Minibinder mutants against pyridoxamine 5'-phosphate oxidase

A phenylalanine on a surface loop marked the binding site on the target, pyridoxamine 5'-phosphate oxidase from the Terrabacteria group. The starting design was a helical minibinder of 94 residues. All structures and binding effects here were computed, and confirming them would take experiments.

Target sequence: MDTLNLAERYSAPPIDWAEVTGLVDAGYAQATEDAGPGRHTCWLTSLNADGSPHTNAVGGLWRDGSFWFVTGLTTRRGRNLRRDPRCNLALSLRELDLVIEGRADLVTDPEQLAALIPLWNAEGWPCELDAAAEPGPALTAPFSAQSAGGPPWHVFRLVAASAHAVQTVEPHGATRWRF

Starting binder: MSEEELERIKERIEELIDEFVEMAEEGALDERAFEIQREIKELLEQITDPEQLIEALAHFDELKWEHEPEPEDEINLFFGLAIDYGAIYRKVKQ

Folding the sequences together gives this model.
Amino acid sequence: MDTLNLAERYSAPPIDWAEVTGLVDAGYAQATEDAGPGRHTCWLTSLNADGSPHTNAVGGLWRDGSFWFVTGLTTRRGRNLRRDPRCNLALSLRELDLVIEGRADLVTDPEQLAALIPLWNAEGWPCELDAAAEPGPALTAPFSAQSAGGPPWHVFRLVAASAHAVQTVEPHGATRWRF
Amino acid sequence: MSEEELERIKERIEELIDEFVEMAEEGALDERAFEIQREIKELLEQITDPEQLIEALAHFDELKWEHEPEPEDEINLFFGLAIDYGAIYRKVKQ
Repeated sequence: MDTLNLAERYSAPPIDWAEVTGLVDAGYAQATEDAGPGRHTCWLTSLNADGSPHTNAVGGLWRDGSFWFVTGLTTRRGRNLRRDPRCNLALSLRELDLVIEGRADLVTDPEQLAALIPLWNAEGWPCELDAAAEPGPALTAPFSAQSAGGPPWHVFRLVAASAHAVQTVEPHGATRWRF
Repeated sequence: MSEEELERIKERIEELIDEFVEMAEEGALDERAFEIQREIKELLEQITDPEQLIEALAHFDELKWEHEPEPEDEINLFFGLAIDYGAIYRKVKQ
């Protein structure tokens, strides 16, 4: 992992990636009724067939240093990611703004899906394994996940190639990572 | 709640969605759309049995996706702003 301190000239220390992942887990999973609507919004940008950006809100899970989310494969987001997995994720946390740049790949491994199911159930989405889904195992539930589109619901894993963050509070640091 | 009461809620949600869709197709969305949003949320929040709530949420969700399939489509954006299925279900489950 290469770390670049973008605020060195202001004597701000580099932001530790492990601290960023810890903040995302804590801040993203916390109740947000006291926070404004934008604070818990997670924006995913995928690439349309003509290369133009397609940005919309998405919910998901932060686990193992990755962002895991569901979407229907027939939605524009689902079609875009299946054609070209390159995407960006942007979010505002309580103390920093974060951008993840990377690839979101389809997850069909039943063991990985089984590990996520209890986490989504704890969030209030009562999903189960859909072992018979095409083009491979997905999730089924009585109602859709937020912003996922209609069924079937396939899981994607966003793996970061690079990230950058800017602290919105003291010490107002800024750091870029390449993985 | 009684099964009769649950069926009345489901029928009312369907009527409200039909009204919303008609207004949207005519290009005539107005203050009534927000009243529909509030009424659907209040109807769902009356349900305290987790299995009955799942039934009502599934019905509402299917009606929504049948009309417009994309997350950014008008019906999905509009109701998604006010009605968080997971939050409603989690509250009843606890």

That phenylalanine, target F143, lay against binder L57 and D61 of helix 3 and Y85 and Y89 of helix 4. Each mutant was made from the best design so far, called the reference, and compared with it.

Mutant 1. L81N replaced a leucine in the binder loop between helices 3 and 4, which had no stable contact with the target. The predicted grip neither tightened nor loosened, and the reference was kept. The asparagine found no lasting partner either, so polarity probably mattered little here in this pose.

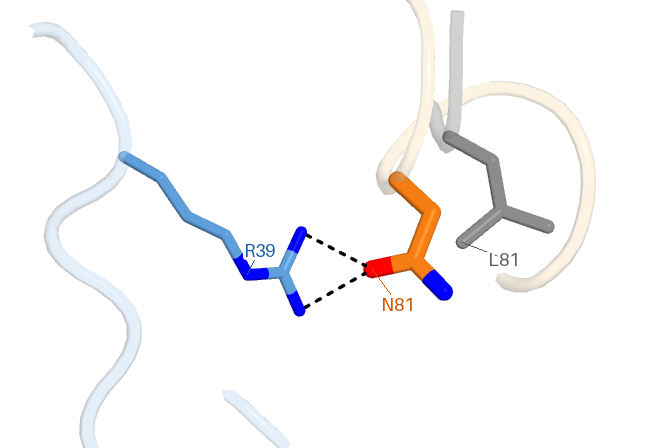
Binder mutation L81N near target R39, with the old side chain in gray, the new one in orange and the target in blue. Each close-up shows one of several predicted models, with close polar atoms joined by dashes; the text goes by what most predictions agree on, which may be fewer bonds.

Mutant 2. L57E put an acid in place of the helix 3 leucine that rested on target F143. It was predicted to bind worse than the reference and was dropped. The glutamate still lay against the ring, but the pose shifted. Binder E70 lost target T75, R76 and R79, while binder D73 formed a salt bridge with target R76 and binder E74 hydrogen-bonded to target H54 and N56. A carboxylate was probably a poor cover for an aromatic ring.

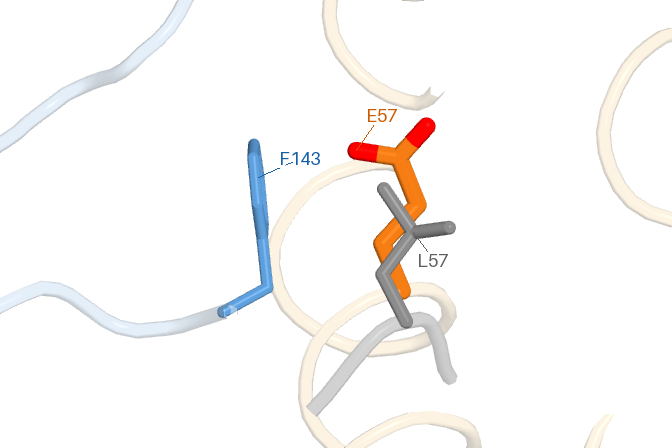
Binder mutation L57E beside target F143.

Mutant 3. G86F added a ring at a helix 4 glycine that had only grazed target E123 and G124. Association with the target was computed to be favored over that of the reference, and this mutant became the new reference. The phenylalanine packed against target E123, G124, W125, F143 and A145. It seemed to fill a space that glycine had left empty, burying nonpolar surface on both partners.

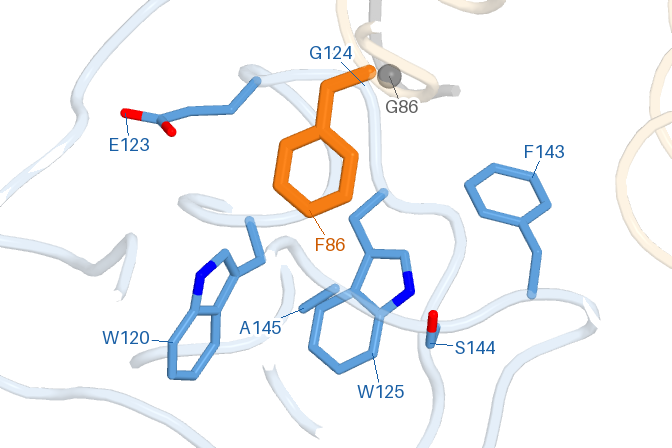
Binder mutation G86F among target W120, E123, G124, W125, F143, S144 and A145.

Mutant 4. L81N was made on the G86F background, where the loop leucine lightly brushed target R39, T41 and A57. Predicted affinity was similar to that of the reference, which stayed in place. The asparagine held no stable contact, suggesting that the leucine's glancing ones had been worth little.

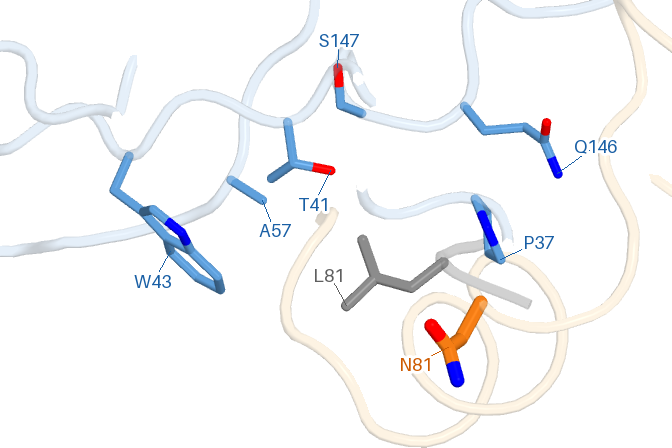
Binder mutation L81N with target P37, T41, W43, A57, Q146 and S147.

Mutant 5. R90K exchanged one basic residue for another in helix 4, where the arginine had leaned on target E123 and hydrogen-bonded to its backbone. In comparison to the reference, the mutant showed no real change in predicted affinity and was not kept. The lysine only skimmed target A122, E123 and G124. The lost hydrogen bond was apparently dispensable, at least with the positive charge retained.

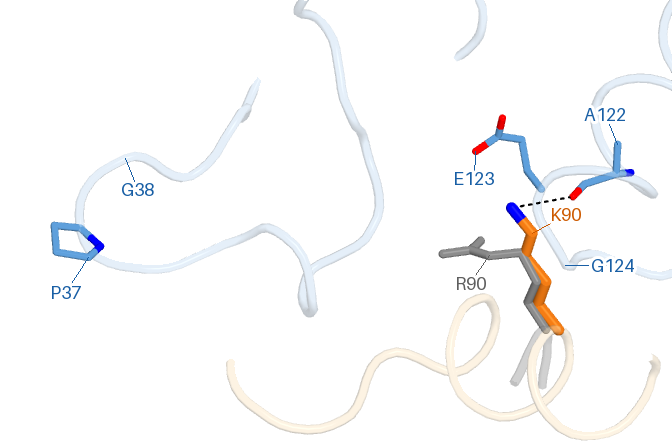
Binder mutation R90K with target P37, G38, A122, E123 and G124.

Mutant 6. W65K replaced a helix 3 tryptophan that had hydrogen-bonded to target S144 and covered target S144, G149 and G150. Judged against the reference, its modelled hold was neither firmer nor looser, so the tryptophan stayed. The lysine kept a hydrogen bond to target S144 without the packing, and the backbone of binder Y85 gained one to target Q146. Either the ring contributed little in this pose or the new bond offset its loss.

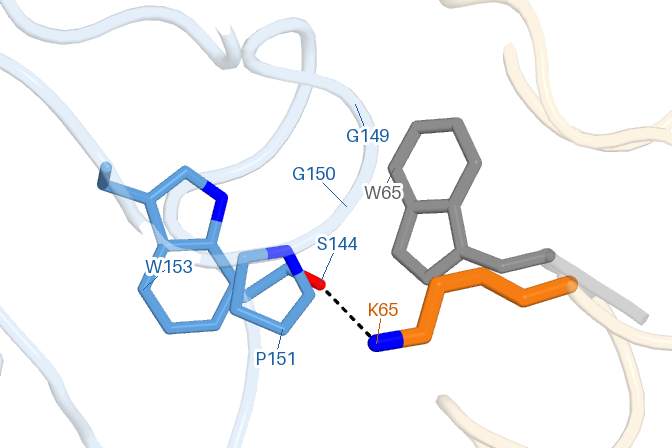
Binder mutation W65K with target S144, G149, G150, P151 and W153.

Mutant 7. F86I put a branched aliphatic side chain in place of the binder ring lying on target E123, G124, W125, F143 and A145. The predicted grip loosened, and the phenylalanine was retained. Of those residues, isoleucine reached only G124 and W125. Hydrophobicity alone was apparently not enough without the length and flat face of the ring.

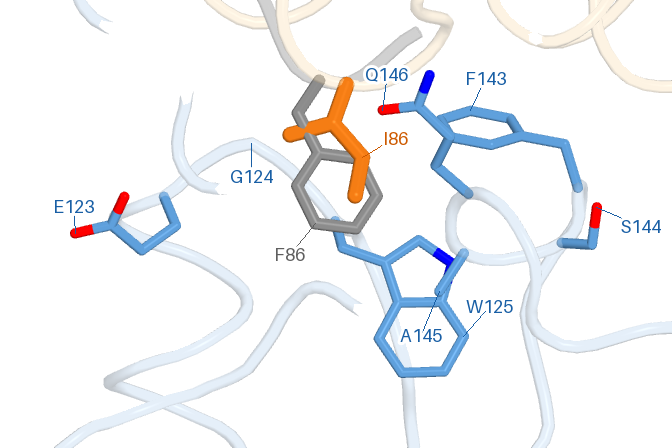
Binder mutation F86I among target E123, G124, W125, F143, S144, A145 and Q146.

Mutant 8. L81E placed a charge at the loop leucine, which had been in faint contact with target R39, T41 and A57. The prediction put it level with the reference, and it was set aside. The glutamate made no lasting contact, even with target R39, and probably stayed in solvent, where a charge costs little.

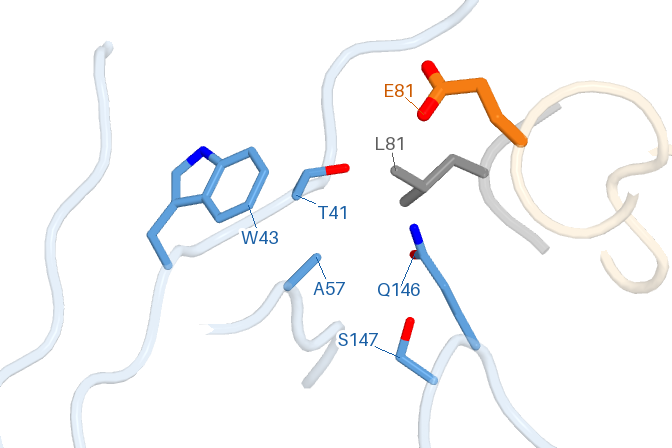
Binder mutation L81E with target T41, W43, A57, Q146 and S147.

Mutant 9. L57E again replaced the leucine resting on target F143, this time with binder F86 present. Association was computed to be strongly disfavored relative to the reference, and the leucine stayed. The glutamate still touched the ring, and the backbone of binder G80 gained a hydrogen bond to target Q146. However, binder Y89 came off target F143, and binder F86 came off target E123. A charge in this nonpolar cluster probably unsettled its neighbors as well as being costly to bury.

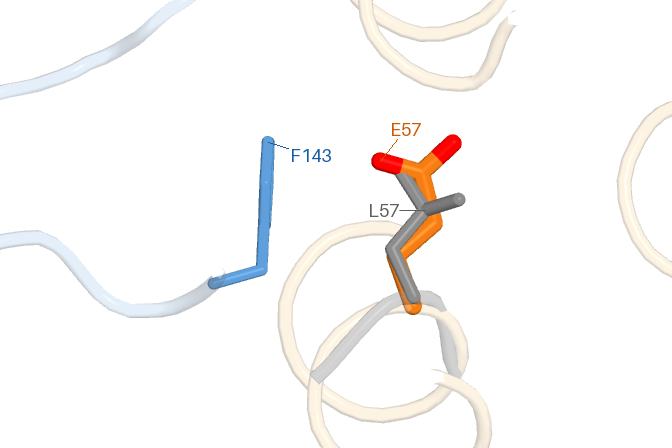
Binder mutation L57E beside target F143.

Mutant 10. D61N neutralized a helix 3 aspartate that had packed against target F143 and S144 and hydrogen-bonded to both the backbone and side chain of S144. Predicted affinity was lower than for the reference, and the mutation was rejected. The asparagine kept those bonds and the F143 contact but no longer packed on the serine. Binder W65 lost its bond to target S144 and gained packing on target P151 and W153, binder E70 left target T75, and the binder G80 backbone bonded to target Q146. The charged carboxylate may have been the better acceptor for the serine, though the other shifts could also have contributed.

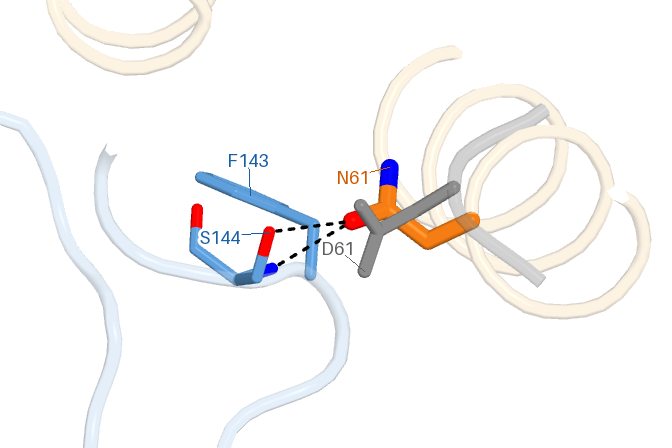
Binder mutation D61N with target F143 and S144.

Mutant 11. P71Y replaced a helix 3 proline that had sat against target T75 and S147. In comparison to the reference, the mutant showed a gain in predicted affinity, and it became the new reference, carrying G86F/P71Y. The tyrosine itself made no stable contact with the target. Binder W65 left target S144 to pack on target P151 and hydrogen-bond to the backbone of target G149, while binder I54 gained target F143 and binder D61 lost it. The benefit was probably indirect: removing proline's backbone constraint may have let this stretch settle differently on the target.

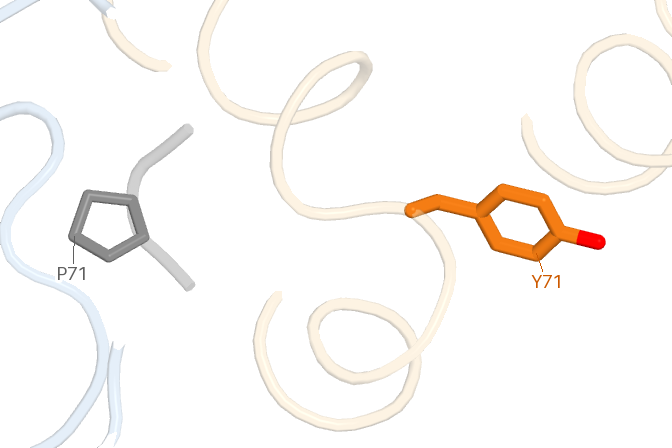
Binder mutation P71Y, with the old binder laid onto the new pose and no target residue near enough to be drawn.

Mutant 12. L81A trimmed the loop leucine, which in the new reference packed against target T41, W43 and A57 and made backbone hydrogen bonds to target R39 and Q146. Judged against the reference, the modelled hold was about as firm, and the leucine was kept. Alanine gave up the packing but preserved the bonds, suggesting that the side chain added little even when it touched the target.

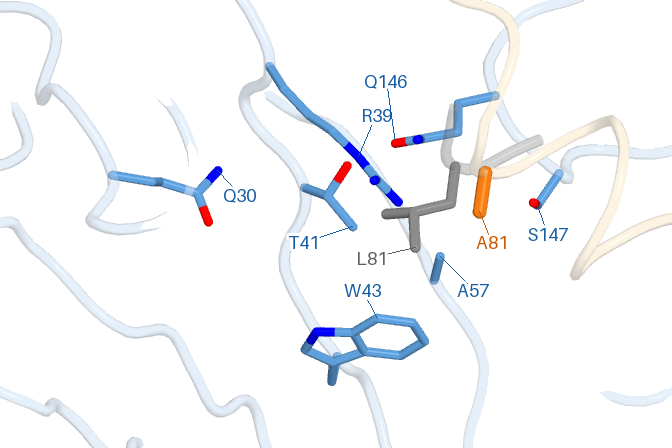
Binder mutation L81A with target Q30, R39, T41, W43, A57, Q146 and S147.

Mutant 13. L81I swapped the same leucine, lying on target T41, W43 and A57, for its isomer. The predicted grip was essentially unchanged, and the reference stood. Isoleucine packed against target T41 and A57 and kept the backbone bond to target Q146, but not the one to R39. Neither that bond nor the W43 contact seemed essential.

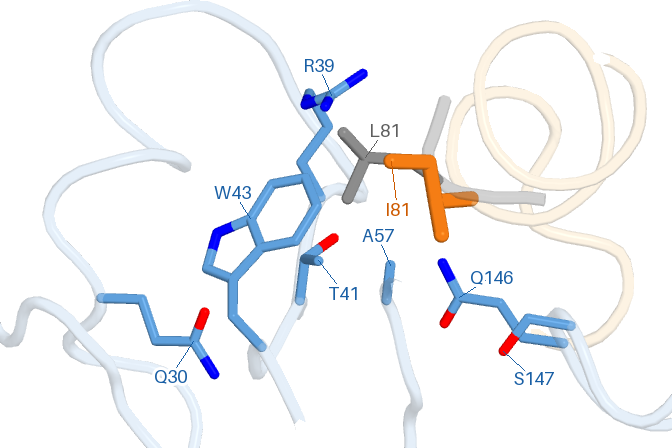
Binder mutation L81I with target Q30, R39, T41, W43, A57, Q146 and S147.

Mutant 14. F86L replaced the helix 4 ring, which now covered target E123, G124, W125 and A145. It was predicted to bind worse than the reference and was discarded. Leucine touched target G124, W125 and Q146 but, like isoleucine, missed E123 and A145. Binder D61 regained target F143, and new hydrogen bonds joined binder I83 to target Q146 and binder Y85 to target S144. These apparently could not make up for the ring's broader coverage.

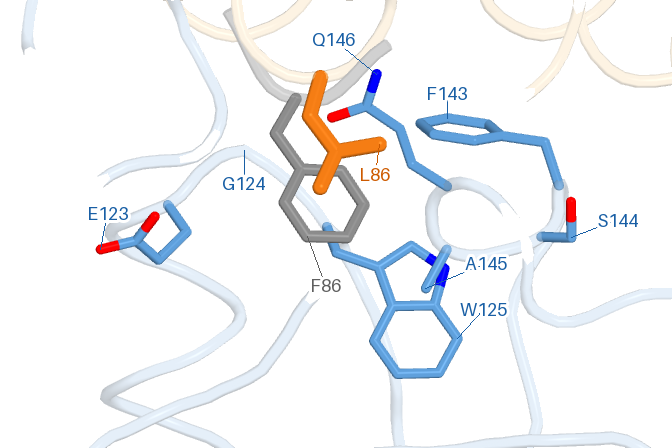
Binder mutation F86L among target E123, G124, W125, F143, S144, A145 and Q146.

Mutant 15. E72A truncated a helix 3 glutamate that had lain against target T75 and hydrogen-bonded to the backbone of target R76. Association was computed to be heavily disfavored relative to the reference, so the glutamate stayed. Alanine made no stable contact. The salt bridge from binder D73 to target R76 also went, as did the contacts of binder W65 with the target G149 backbone and binder I54 with target F143, although binder D61 regained F143. The glutamate probably anchored the pose, since a carboxylate suits an exposed backbone amide near the start of a target helix.

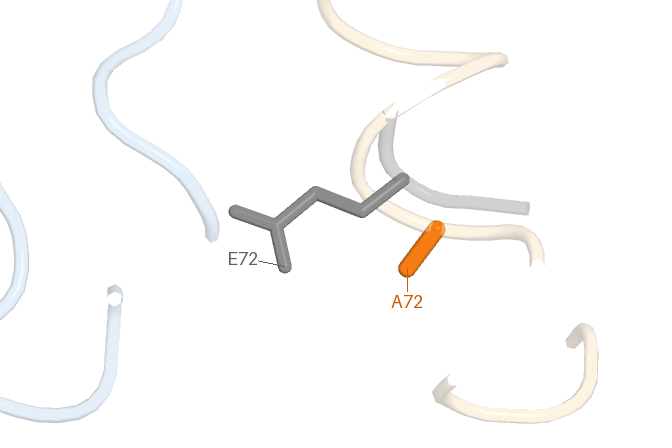
Binder mutation E72A, with the old binder laid onto the new pose and no target residue near enough to be drawn.

Mutant 16. L81N was made on the G86F/P71Y background, where the leucine lay on target T41, W43 and A57 and its backbone bonded to target R39 and Q146. Predicted affinity was similar to that of the reference, which was retained. The asparagine hydrogen-bonded to target R39, touched target A57 and made backbone bonds to target Q146 and S147. Given the alanine result, the side chain probably mattered little either way.

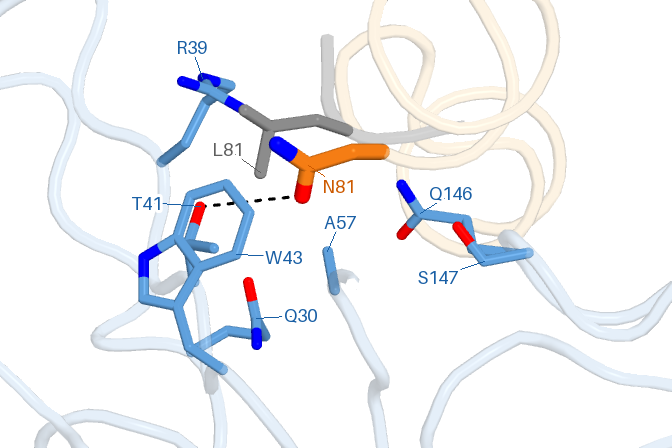
Binder mutation L81N with target Q30, R39, T41, W43, A57, Q146 and S147.

Mutant 17. G80Q added a side chain to the glycine at the end of helix 3, whose backbone had hydrogen-bonded to target Q146. In comparison to the reference, the mutant showed a loss of predicted affinity and was not adopted. The glutamine merely skirted target S144 through S147, the backbone bond disappeared, and binder L81 came off target T41. Glycine's small size or backbone freedom probably allowed the close approach.

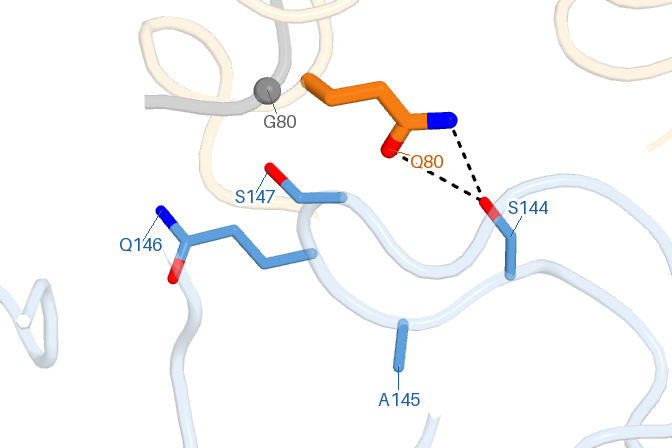
Binder mutation G80Q with target S144, A145, Q146 and S147.

The best design overall was G86F/P71Y. It was predicted to bind far better than the starting design, and its interface was modelled with confidence.

Final binder: MSEEELERIKERIEELIDEFVEMAEEGALDERAFEIQREIKELLEQITDPEQLIEALAHFDELKWEHEPEYEDEINLFFGLAIDYFAIYRKVKQ

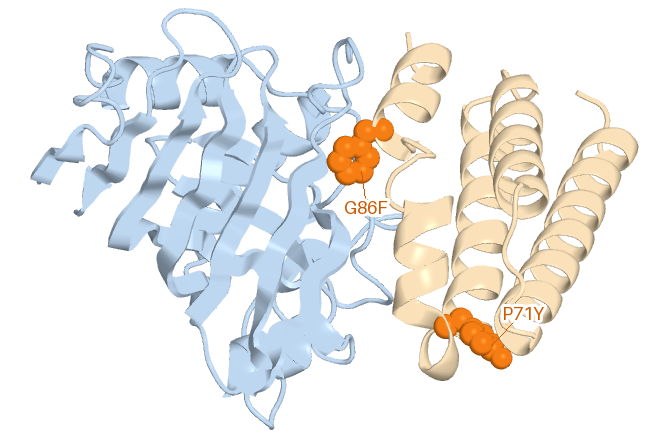
The whole final complex, with the target in pale blue, the binder in pale orange and the side chains that differ from the start as orange spheres.

For this target, the predictions favored nonpolar cover around target F143, supplied by binder I54, L57, Y85 and Y89, with an aromatic ring at binder position 86 spanning target E123, G124, W125 and A145. They favored acids at the polar anchors: binder D61 on target S144, and binder E72 on target T75 and R76, alongside the salt bridge from binder D73. Glycine was preferred at binder position 80, against target Q146, and tyrosine over proline at 71, probably for an indirect reason. Binder position 81 tolerated every replacement tried, and lysine was tolerated at 65 and 90, though both were tested only before P71Y. The changes to avoid in the binder, by these predictions, were an acid at 57, glycine or a branched aliphatic residue at 86, an amide at 61, truncation at 72 and a bulky side chain such as glutamine at 80.